A tyrosine set in a loop, between a glycine and an alanine, is the most distinctive residue of the site considered here, which otherwise consists largely of β-strands. The target is a VOC domain-containing protein from Actinomycetota, possibly one domain of it, and the binder is a 115-residue nanobody. All structures and binding effects described here are model predictions, not experimental findings.

Target: MTVQHVLAVVPVSDLENAREWYSRLFDRDPDNNPMPTLVEWQVLAGAWVQVFVDPERAGYAQVNLAVDDLDAAVADVAGRGVEVGETADANKGVRLAPIADPDGNVITLIGGFRPVYDEGR

Starting binder: QVQLVESGGGLVQAGGSLRLSCAASGFSVRYYEMAWYRQAPGKEREWVAAIGVNPSLTKYADSVKGRFTISRDNAKNTVYLQMNSLKPEDTAVYYCYVDLLDDYWGQGTQVTVSA

The two are predicted to dock like this:
């Protein structure tokens, strides 16, 4: 099996409400609208966030987005009118800034994320 | 700084009830799955119950279904475990738990159920 893309699906109850909200979160319009019920943003090469109408599952997704400067990202997102929850300071300098979309899906901005963790060092 | 503080443990007779509380600080419980574990002497720590970001999403170990109820109060940043119809085999230290990309445990609260 050769994976070429990873697509995180975020179920929502109302596409236009969610489109507007996620456009503020990402500070741009969706990159694609493949179906009337689906919009998507490419968050990096080979990785996508898909916002999909599924009222039964709306609010149940959790997506983590690791960023290089958490304080700047939080300030930018908040400045666009998106409420950002209290930042949690986890071990080893990892920080978590949670955001709830209108349906209750949680998008967490992560600062200090490392692809390899060394316990203690 | 992330901290979990359990309270509400104690000694109770079989068939009795206790309500455990987990007061959280350094993060908002609203955004995370929260759980209770327990550990009896000489045994491995075992999962008891979990509550999702959506508070209607609750899960229980088979040994406690129908007797225990997990809940949360986001305004108080607190998670609860209501324990009814307690049995001697429920005797353990009970721990509150959250996964914030690392494991965070409270100090635990002792529950002792006498025959």
């Amino acid at each position: 099996m050769t994976v070429q893309h990873v697509l995180a699906v975020v179920p929502v109850s109302d596409l236009e409400n969610a489109r507007e909200w996620y456009s503020r979160l990402f500070d741009r319009d969706p990159d694609n609208n493949p179906m009337p019920t689906l919009v998507e943003w490419q968050v990096l090469a080979g990785a996508w966030v898909q916002v999909f109408v599924d009222p039964e599952r709306a609010g149940y997704a959790q997506v983590n987005l690791a960023v290089d400067d958490l304080d700047a990202a939080v300030a930018d997102v908040a400045g666009r009118g998106v409420e950002v929850g209290e930042t949690a300071d986890a071990n080893k300098g990892v920080r978590l800034a949670p955001i709830a979309d209108p349906d209750g899906n949680v998008i967490t901005l992560i600062g200090g994320f490392r692809p390899v963790y060394d316990e203690g060092r | 700084q992330v901290q979990l503080v359990e309270s509400g443990g104690g000694l109770v007779q079989a068939g009795g009830s206790l309500r455990l509380s987990c007061a959280a600080s350094g993060f908002s419980v609203r955004y995370y799955e929260m759980a209770w574990y327990r550990q009896a002497p000489g045994k491995e720590r075992e999962w008891v119950a979990a509550i999702g970001v959506n508070p209607s999403l609750t899960k229980y170990a088979d040994s406690v279904k129908g007797r225990f109820t997990i809940s949360r109060d986001n305004a108080k940043n607190t998670v609860y475990l209501q324990m009814n119809s307690l049995k001697p085999e429920d005797t353990a230290v009970y721990y509150c738990y959250v996964d914030l990309l690392d494991d965070y445990w409270g100090q635990g609260t002792q529950v002792t159920v006498s025959a």

Numbering is sequential along each chain and follows no antibody scheme. In the starting binder, CDR1 rests Y31 and Y32 against target P98, and S28 hydrogen-bonds to target E86. CDR2 places V53 on target V106, and N54 and L57 on the loop tyrosine, target Y60. In CDR3, L100 and L101 lie against target L96, while D102 and Y104 hydrogen-bond to target N91. Each mutant is compared with the parent, meaning the best design so far.

The mutant with G to N at position 26 and L to N at position 101 is dropped, as it is predicted to bind far worse. In the parent, binder G26 only skirts target E86 to D89, whereas L101 lies against target L96 and I110. The mutant cannot be placed reliably on the target. A polar amide is a plausible misfit for that hydrophobic patch, but the two changes cannot be separated.

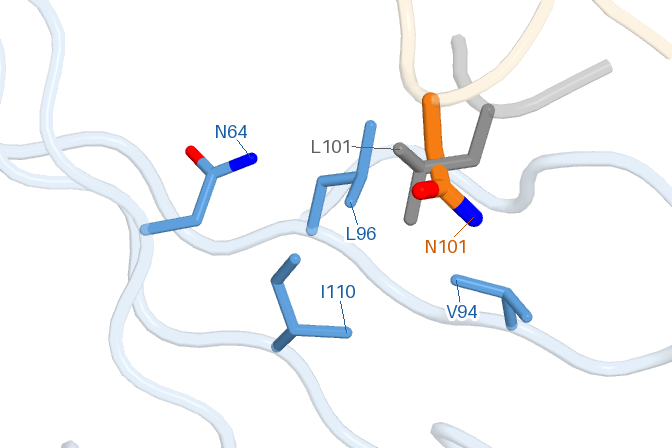
L to N at position 101 beside target V94, L96 and I110, with the old side chain gray, the new one orange and target residues blue. In every panel, a dashed line is a polar contact in that particular model; the text goes by what most predictions agree on, which may be fewer bonds.

With Y to V at position 31 and Y to N at position 104, predicted engagement with the target fades sharply. Binder Y31 covers target G85, P98 and A100, and binder Y104 rests on target A90 and N91, hydrogen-bonding to the latter. No dependable binding mode emerges. Removing a large ring from each of two loops may leave too little contact surface.

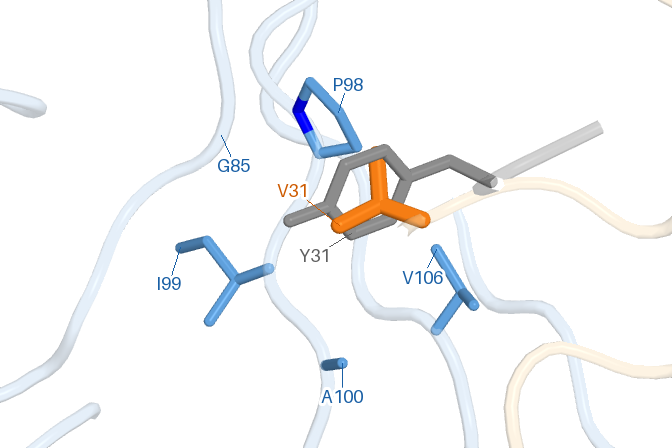
Y to V at position 31, with target G85, P98, I99, A100 and V106.

The mutant with V to W at position 53 should, by prediction, bind more tightly than the parent. The CDR2 valine reaches only target V106. Tryptophan keeps that contact, extends over target Y60, A61 and Q62, and hydrogen-bonds to the backbone of target G59. Binder S56 also settles against Y60, although binder L101 loses target I110 and Y104 loses target A90. The large indole, with its NH donor, appears to fill space that valine leaves unused. This mutant becomes the parent.

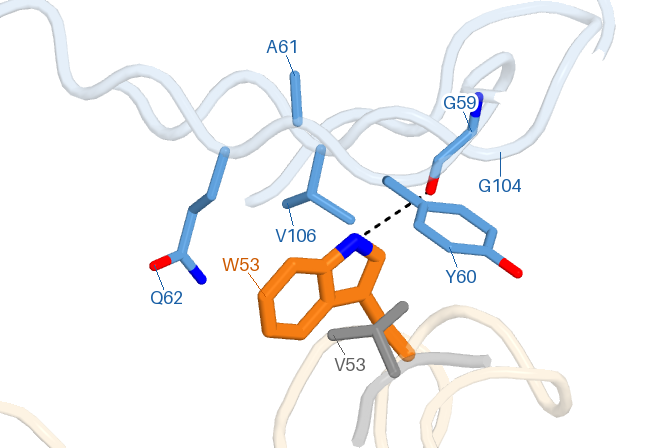
V to W at position 53, with target G59, Y60, A61, Q62 and V106.

The model estimates that Y to L at position 31 greatly diminishes binding. The parent's tyrosine spans target G85, P98, I99 and A100, and with leucine the complex is no longer well defined. Because this change comes alone, it suggests that hydrophobicity is insufficient here, and that tyrosine's flat ring, reach or hydroxyl matters.

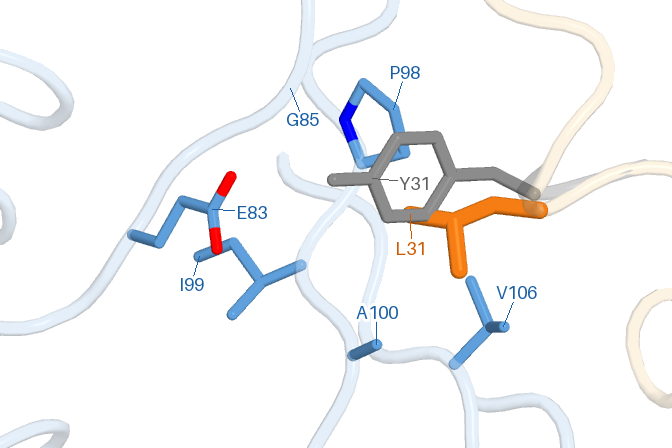
Y to L at position 31, overlaid on the earlier design's pose, with target G85, P98, I99 and A100.

For G to V at position 26 together with D to S at position 102, computed binding is judged worse. Valine, like glycine, only grazes the target around E86. Binder D102 hydrogen-bonds to target N91, which the shorter serine scarcely reaches. Binder W53 gains a hydrogen bond to the backbone of target A61 and L101 regains target I110, evidently without compensating. Either change could be responsible.

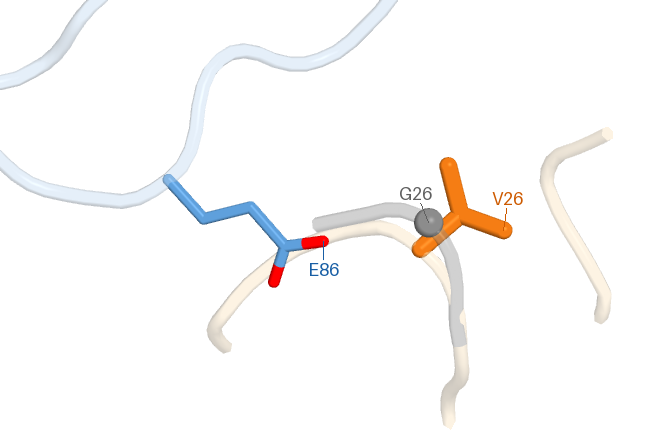
G to V at position 26, with target E86.

The mutant with L to V at position 57 and Y to G at position 104 is set aside, with much weaker predicted binding. Valine still touches target Y60, but glycine gives up the tyrosine's hydrogen bonds to target N91 and makes no lasting contact. CDR3 seems to shift: binder D102 trades its bond to N91 for a backbone bond with target D89, L100 leaves target L96, and L101 meets target A88. This pattern points toward position 104, although the change is not tested alone.

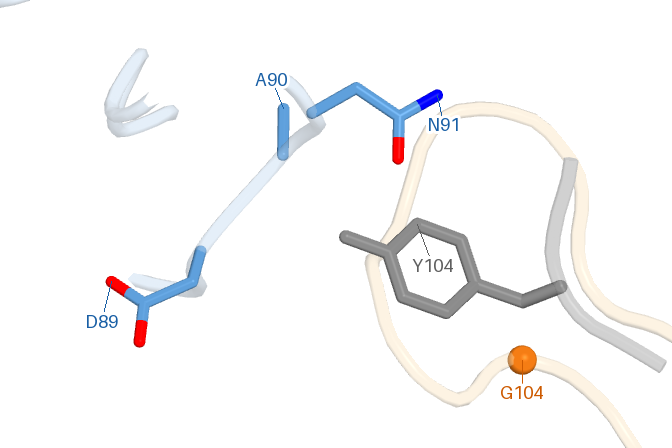
Y to G at position 104, with target D89, A90 and N91.

With G to I at position 26, modelled engagement likely fades. Both residues lie at the fringe of target E86 to D89, so the contacts do not explain the decline. Glycine may allow a backbone shape at the start of CDR1 that bulkier residues disfavor, which would also fit the mutants carrying asparagine or valine there.

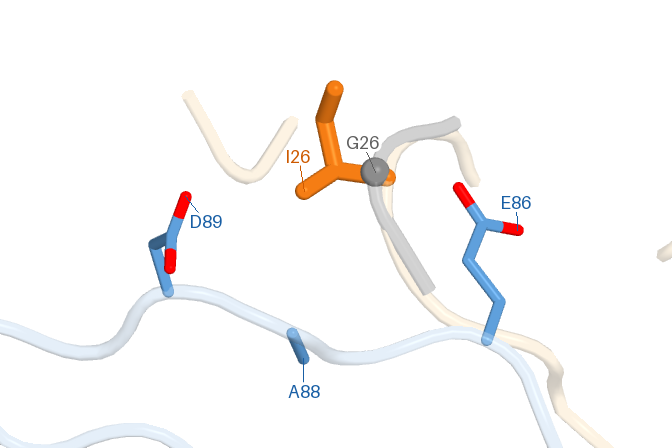
G to I at position 26, with target E86, A88 and D89.

The mutant with S to L at position 28 and Y to F at position 31 is expected to bind far less tightly than the parent. Binder S28 makes only glancing contact with target E86 in this parent, while Y31 covers the patch around target P98. The model settles on no convincing complex. Phenylalanine keeps the ring, so the missing hydroxyl may matter, but a leucine beside the acidic E86 could also be at fault.

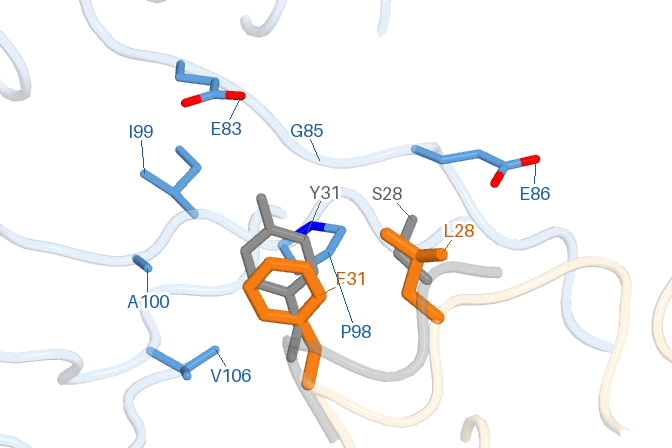
Y to F at position 31 and S to L at position 28, with target G85, E86, P98 and A100.

The model estimates that L to W at position 101 leaves binding about unchanged. Leucine touches only target L96 in this parent, whereas tryptophan also reaches target V94, I110, F113 and Y117. The hydrophobic patch evidently accommodates a large ring, but the added contact brings no clear predicted gain, and the parent is retained.

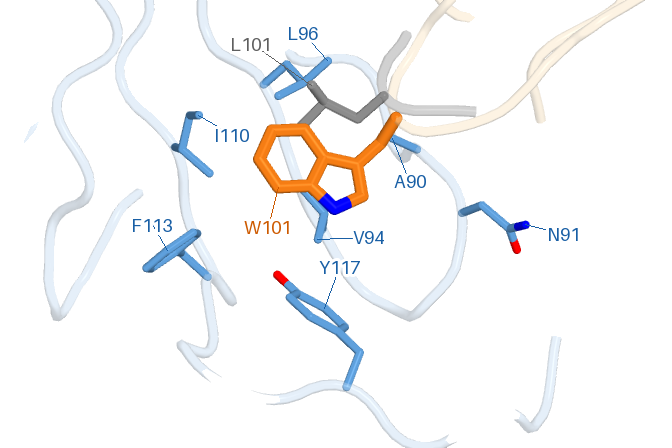
L to W at position 101, with target V94, L96, I110, F113 and Y117.

For F to V at position 27 with Y to W at position 31, predicted binding is judged far worse. Binder F27 hardly meets target E86 and A88, and may mainly support the CDR1 loop from within. The mutant has no reliable placement. Tryptophan may fit poorly where tyrosine lies over target P98, or valine may undermine the loop.

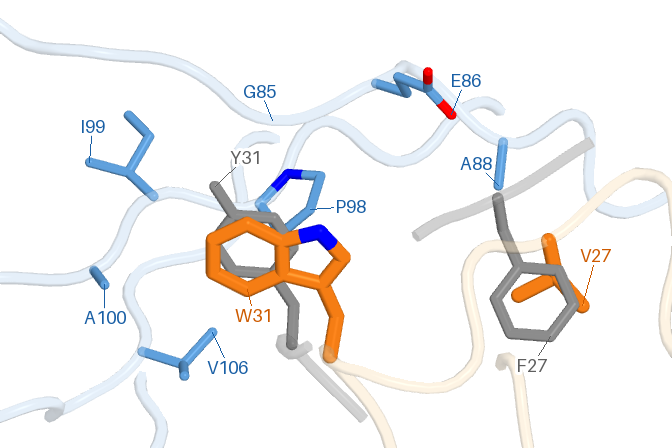
Y to W at position 31 and F to V at position 27, with target E86, A88, P98 and A100.

The mutant with Y to I at position 32 is discarded, being predicted to bind far worse. Binder Y32 lies against target P98, and with isoleucine the binding mode becomes uncertain. Aromatic faces stack well on proline rings, an interaction that a branched aliphatic side chain probably cannot replace.

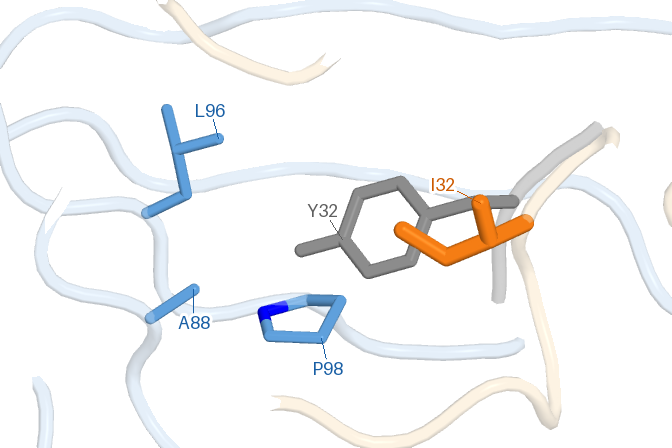
Y to I at position 32, overlaid on the earlier design's pose, with target A88, L96 and P98.

With L to M at position 57, predicted engagement intensifies. Both side chains rest on target Y60. Binder S56 now hydrogen-bonds to Y60 instead of simply leaning on it, and L101 recovers target I110. Flexible, sulfur-containing methionine may fit the aromatic ring better. The S56 bond is unlikely to be the whole explanation, since it also appears in the mutant with V57 and G104. M57 joins W53 in the new parent.

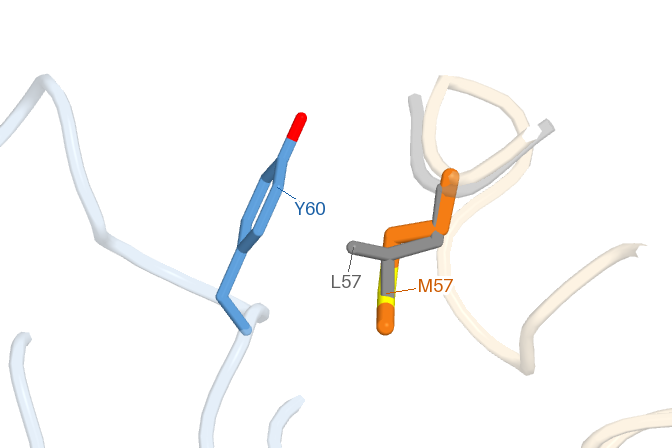
L to M at position 57, with target Y60.

The mutant with L to W at position 101 and Y to F at position 104 is expected to bind more tightly than the parent. Tryptophan keeps leucine's contacts with target L96 and I110, adds target N91, K92, V94, F113 and Y117, and hydrogen-bonds to Y117. Phenylalanine gives up the tyrosine's hydrogen bonds to N91 but lies against target A90 and N91. Binder L100 now touches A90 and bonds to N91 through its backbone, while D102 exchanges its earlier bond to N91 for a backbone one and forms a salt bridge with target K92. Binder W53 loses target A61.

W101 alone is neutral in the earlier parent, and F104 is never tested alone, so the gain belongs to the pair in this background. Together they may let CDR3 sit closer around target N91. Both are carried forward.

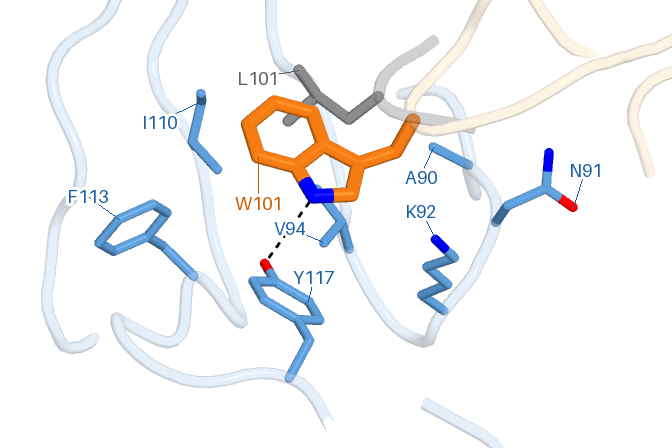
L to W at position 101, with target N91, K92, V94, I110, F113 and Y117.

The model estimates that D to S at position 102 diminishes binding. Serine still hydrogen-bonds to target N91 but cannot form the salt bridge with target K92. Binder L100 also loses target A90 and its backbone bonds to N91. Aspartate's charge and reach seem to help hold the loop against the target.

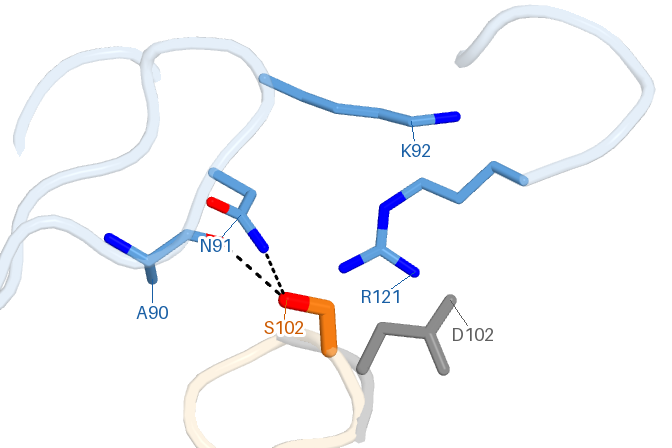
D to S at position 102, with target A90, N91 and K92.

For R to Q at position 30 with Y to S at position 31, modelled binding is judged far worse. Binder R30 only brushes target E83 and A100, whereas Y31 now covers target G85, P98, I99, A100 and V106. No trustworthy complex is obtained. Loss of the ring is the likelier cause, given the other mutants at position 31, although arginine's charge near E83 may contribute.

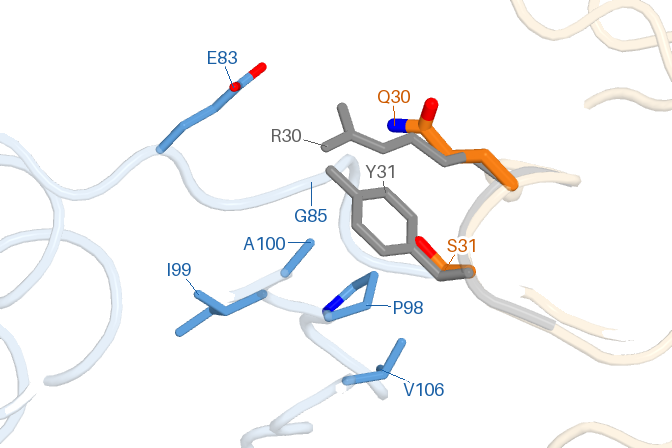
Y to S at position 31 and R to Q at position 30, overlaid on the earlier design's pose, with target E83, G85, P98 and A100.

The mutant with Y to W at position 32 is dropped, with weaker predicted binding. Tryptophan stays on target P98 and adds target L96. However, binder L100 loses target A90 and its backbone bonds to target N91, while D102 gains a hydrogen bond to N91. An aromatic ring seems to preserve the complex where isoleucine does not, but the larger one may crowd CDR3.

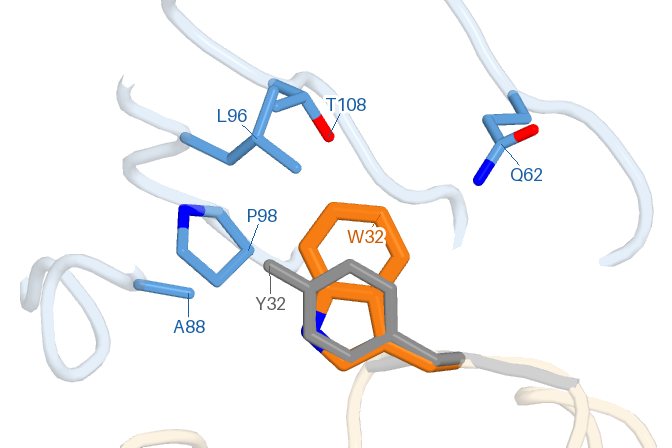
Y to W at position 32, with target A88, L96 and P98.

The best design overall carries W53, M57, W101 and F104. It is predicted to bind far better than the starting binder, and its interface is modelled with confidence.

Final binder: QVQLVESGGGLVQAGGSLRLSCAASGFSVRYYEMAWYRQAPGKEREWVAAIGWNPSMTKYADSVKGRFTISRDNAKNTVYLQMNSLKPEDTAVYYCYVDLWDDFWGQGTQVTVSA

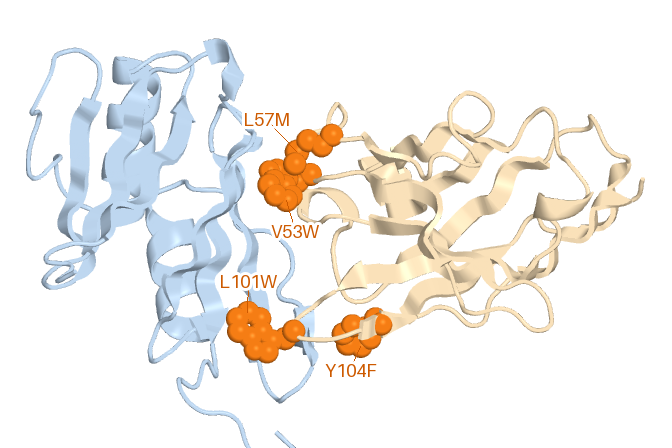
The final complex, with the target pale blue, the binder pale orange and side chains that differ from the start as orange spheres.

Against this target, the predictions favor a binder that holds three regions. The patch around target P98 suits tyrosine at binder positions 31 and 32. The region around target Y60 suits tryptophan at 53, which also reaches the G59 backbone and V106, and methionine at 57, with N54 and S56 alongside. For CDR3, the preferred arrangement pairs tryptophan at 101, on the hydrophobic patch from target V94 and L96 to Y117, with phenylalanine at 104, on target A90 and N91. It also keeps aspartate at 102 opposite target K92 and the loop's backbone bonded to N91.

The predictions argue against replacing either CDR1 tyrosine, adding bulk at G26, shortening D102 to serine or removing the ring at 104, although the evidence on that ring comes only from paired changes. Extra contact is no assurance of better predicted binding, particularly when it comes at the expense of the backbone bonds to target N91.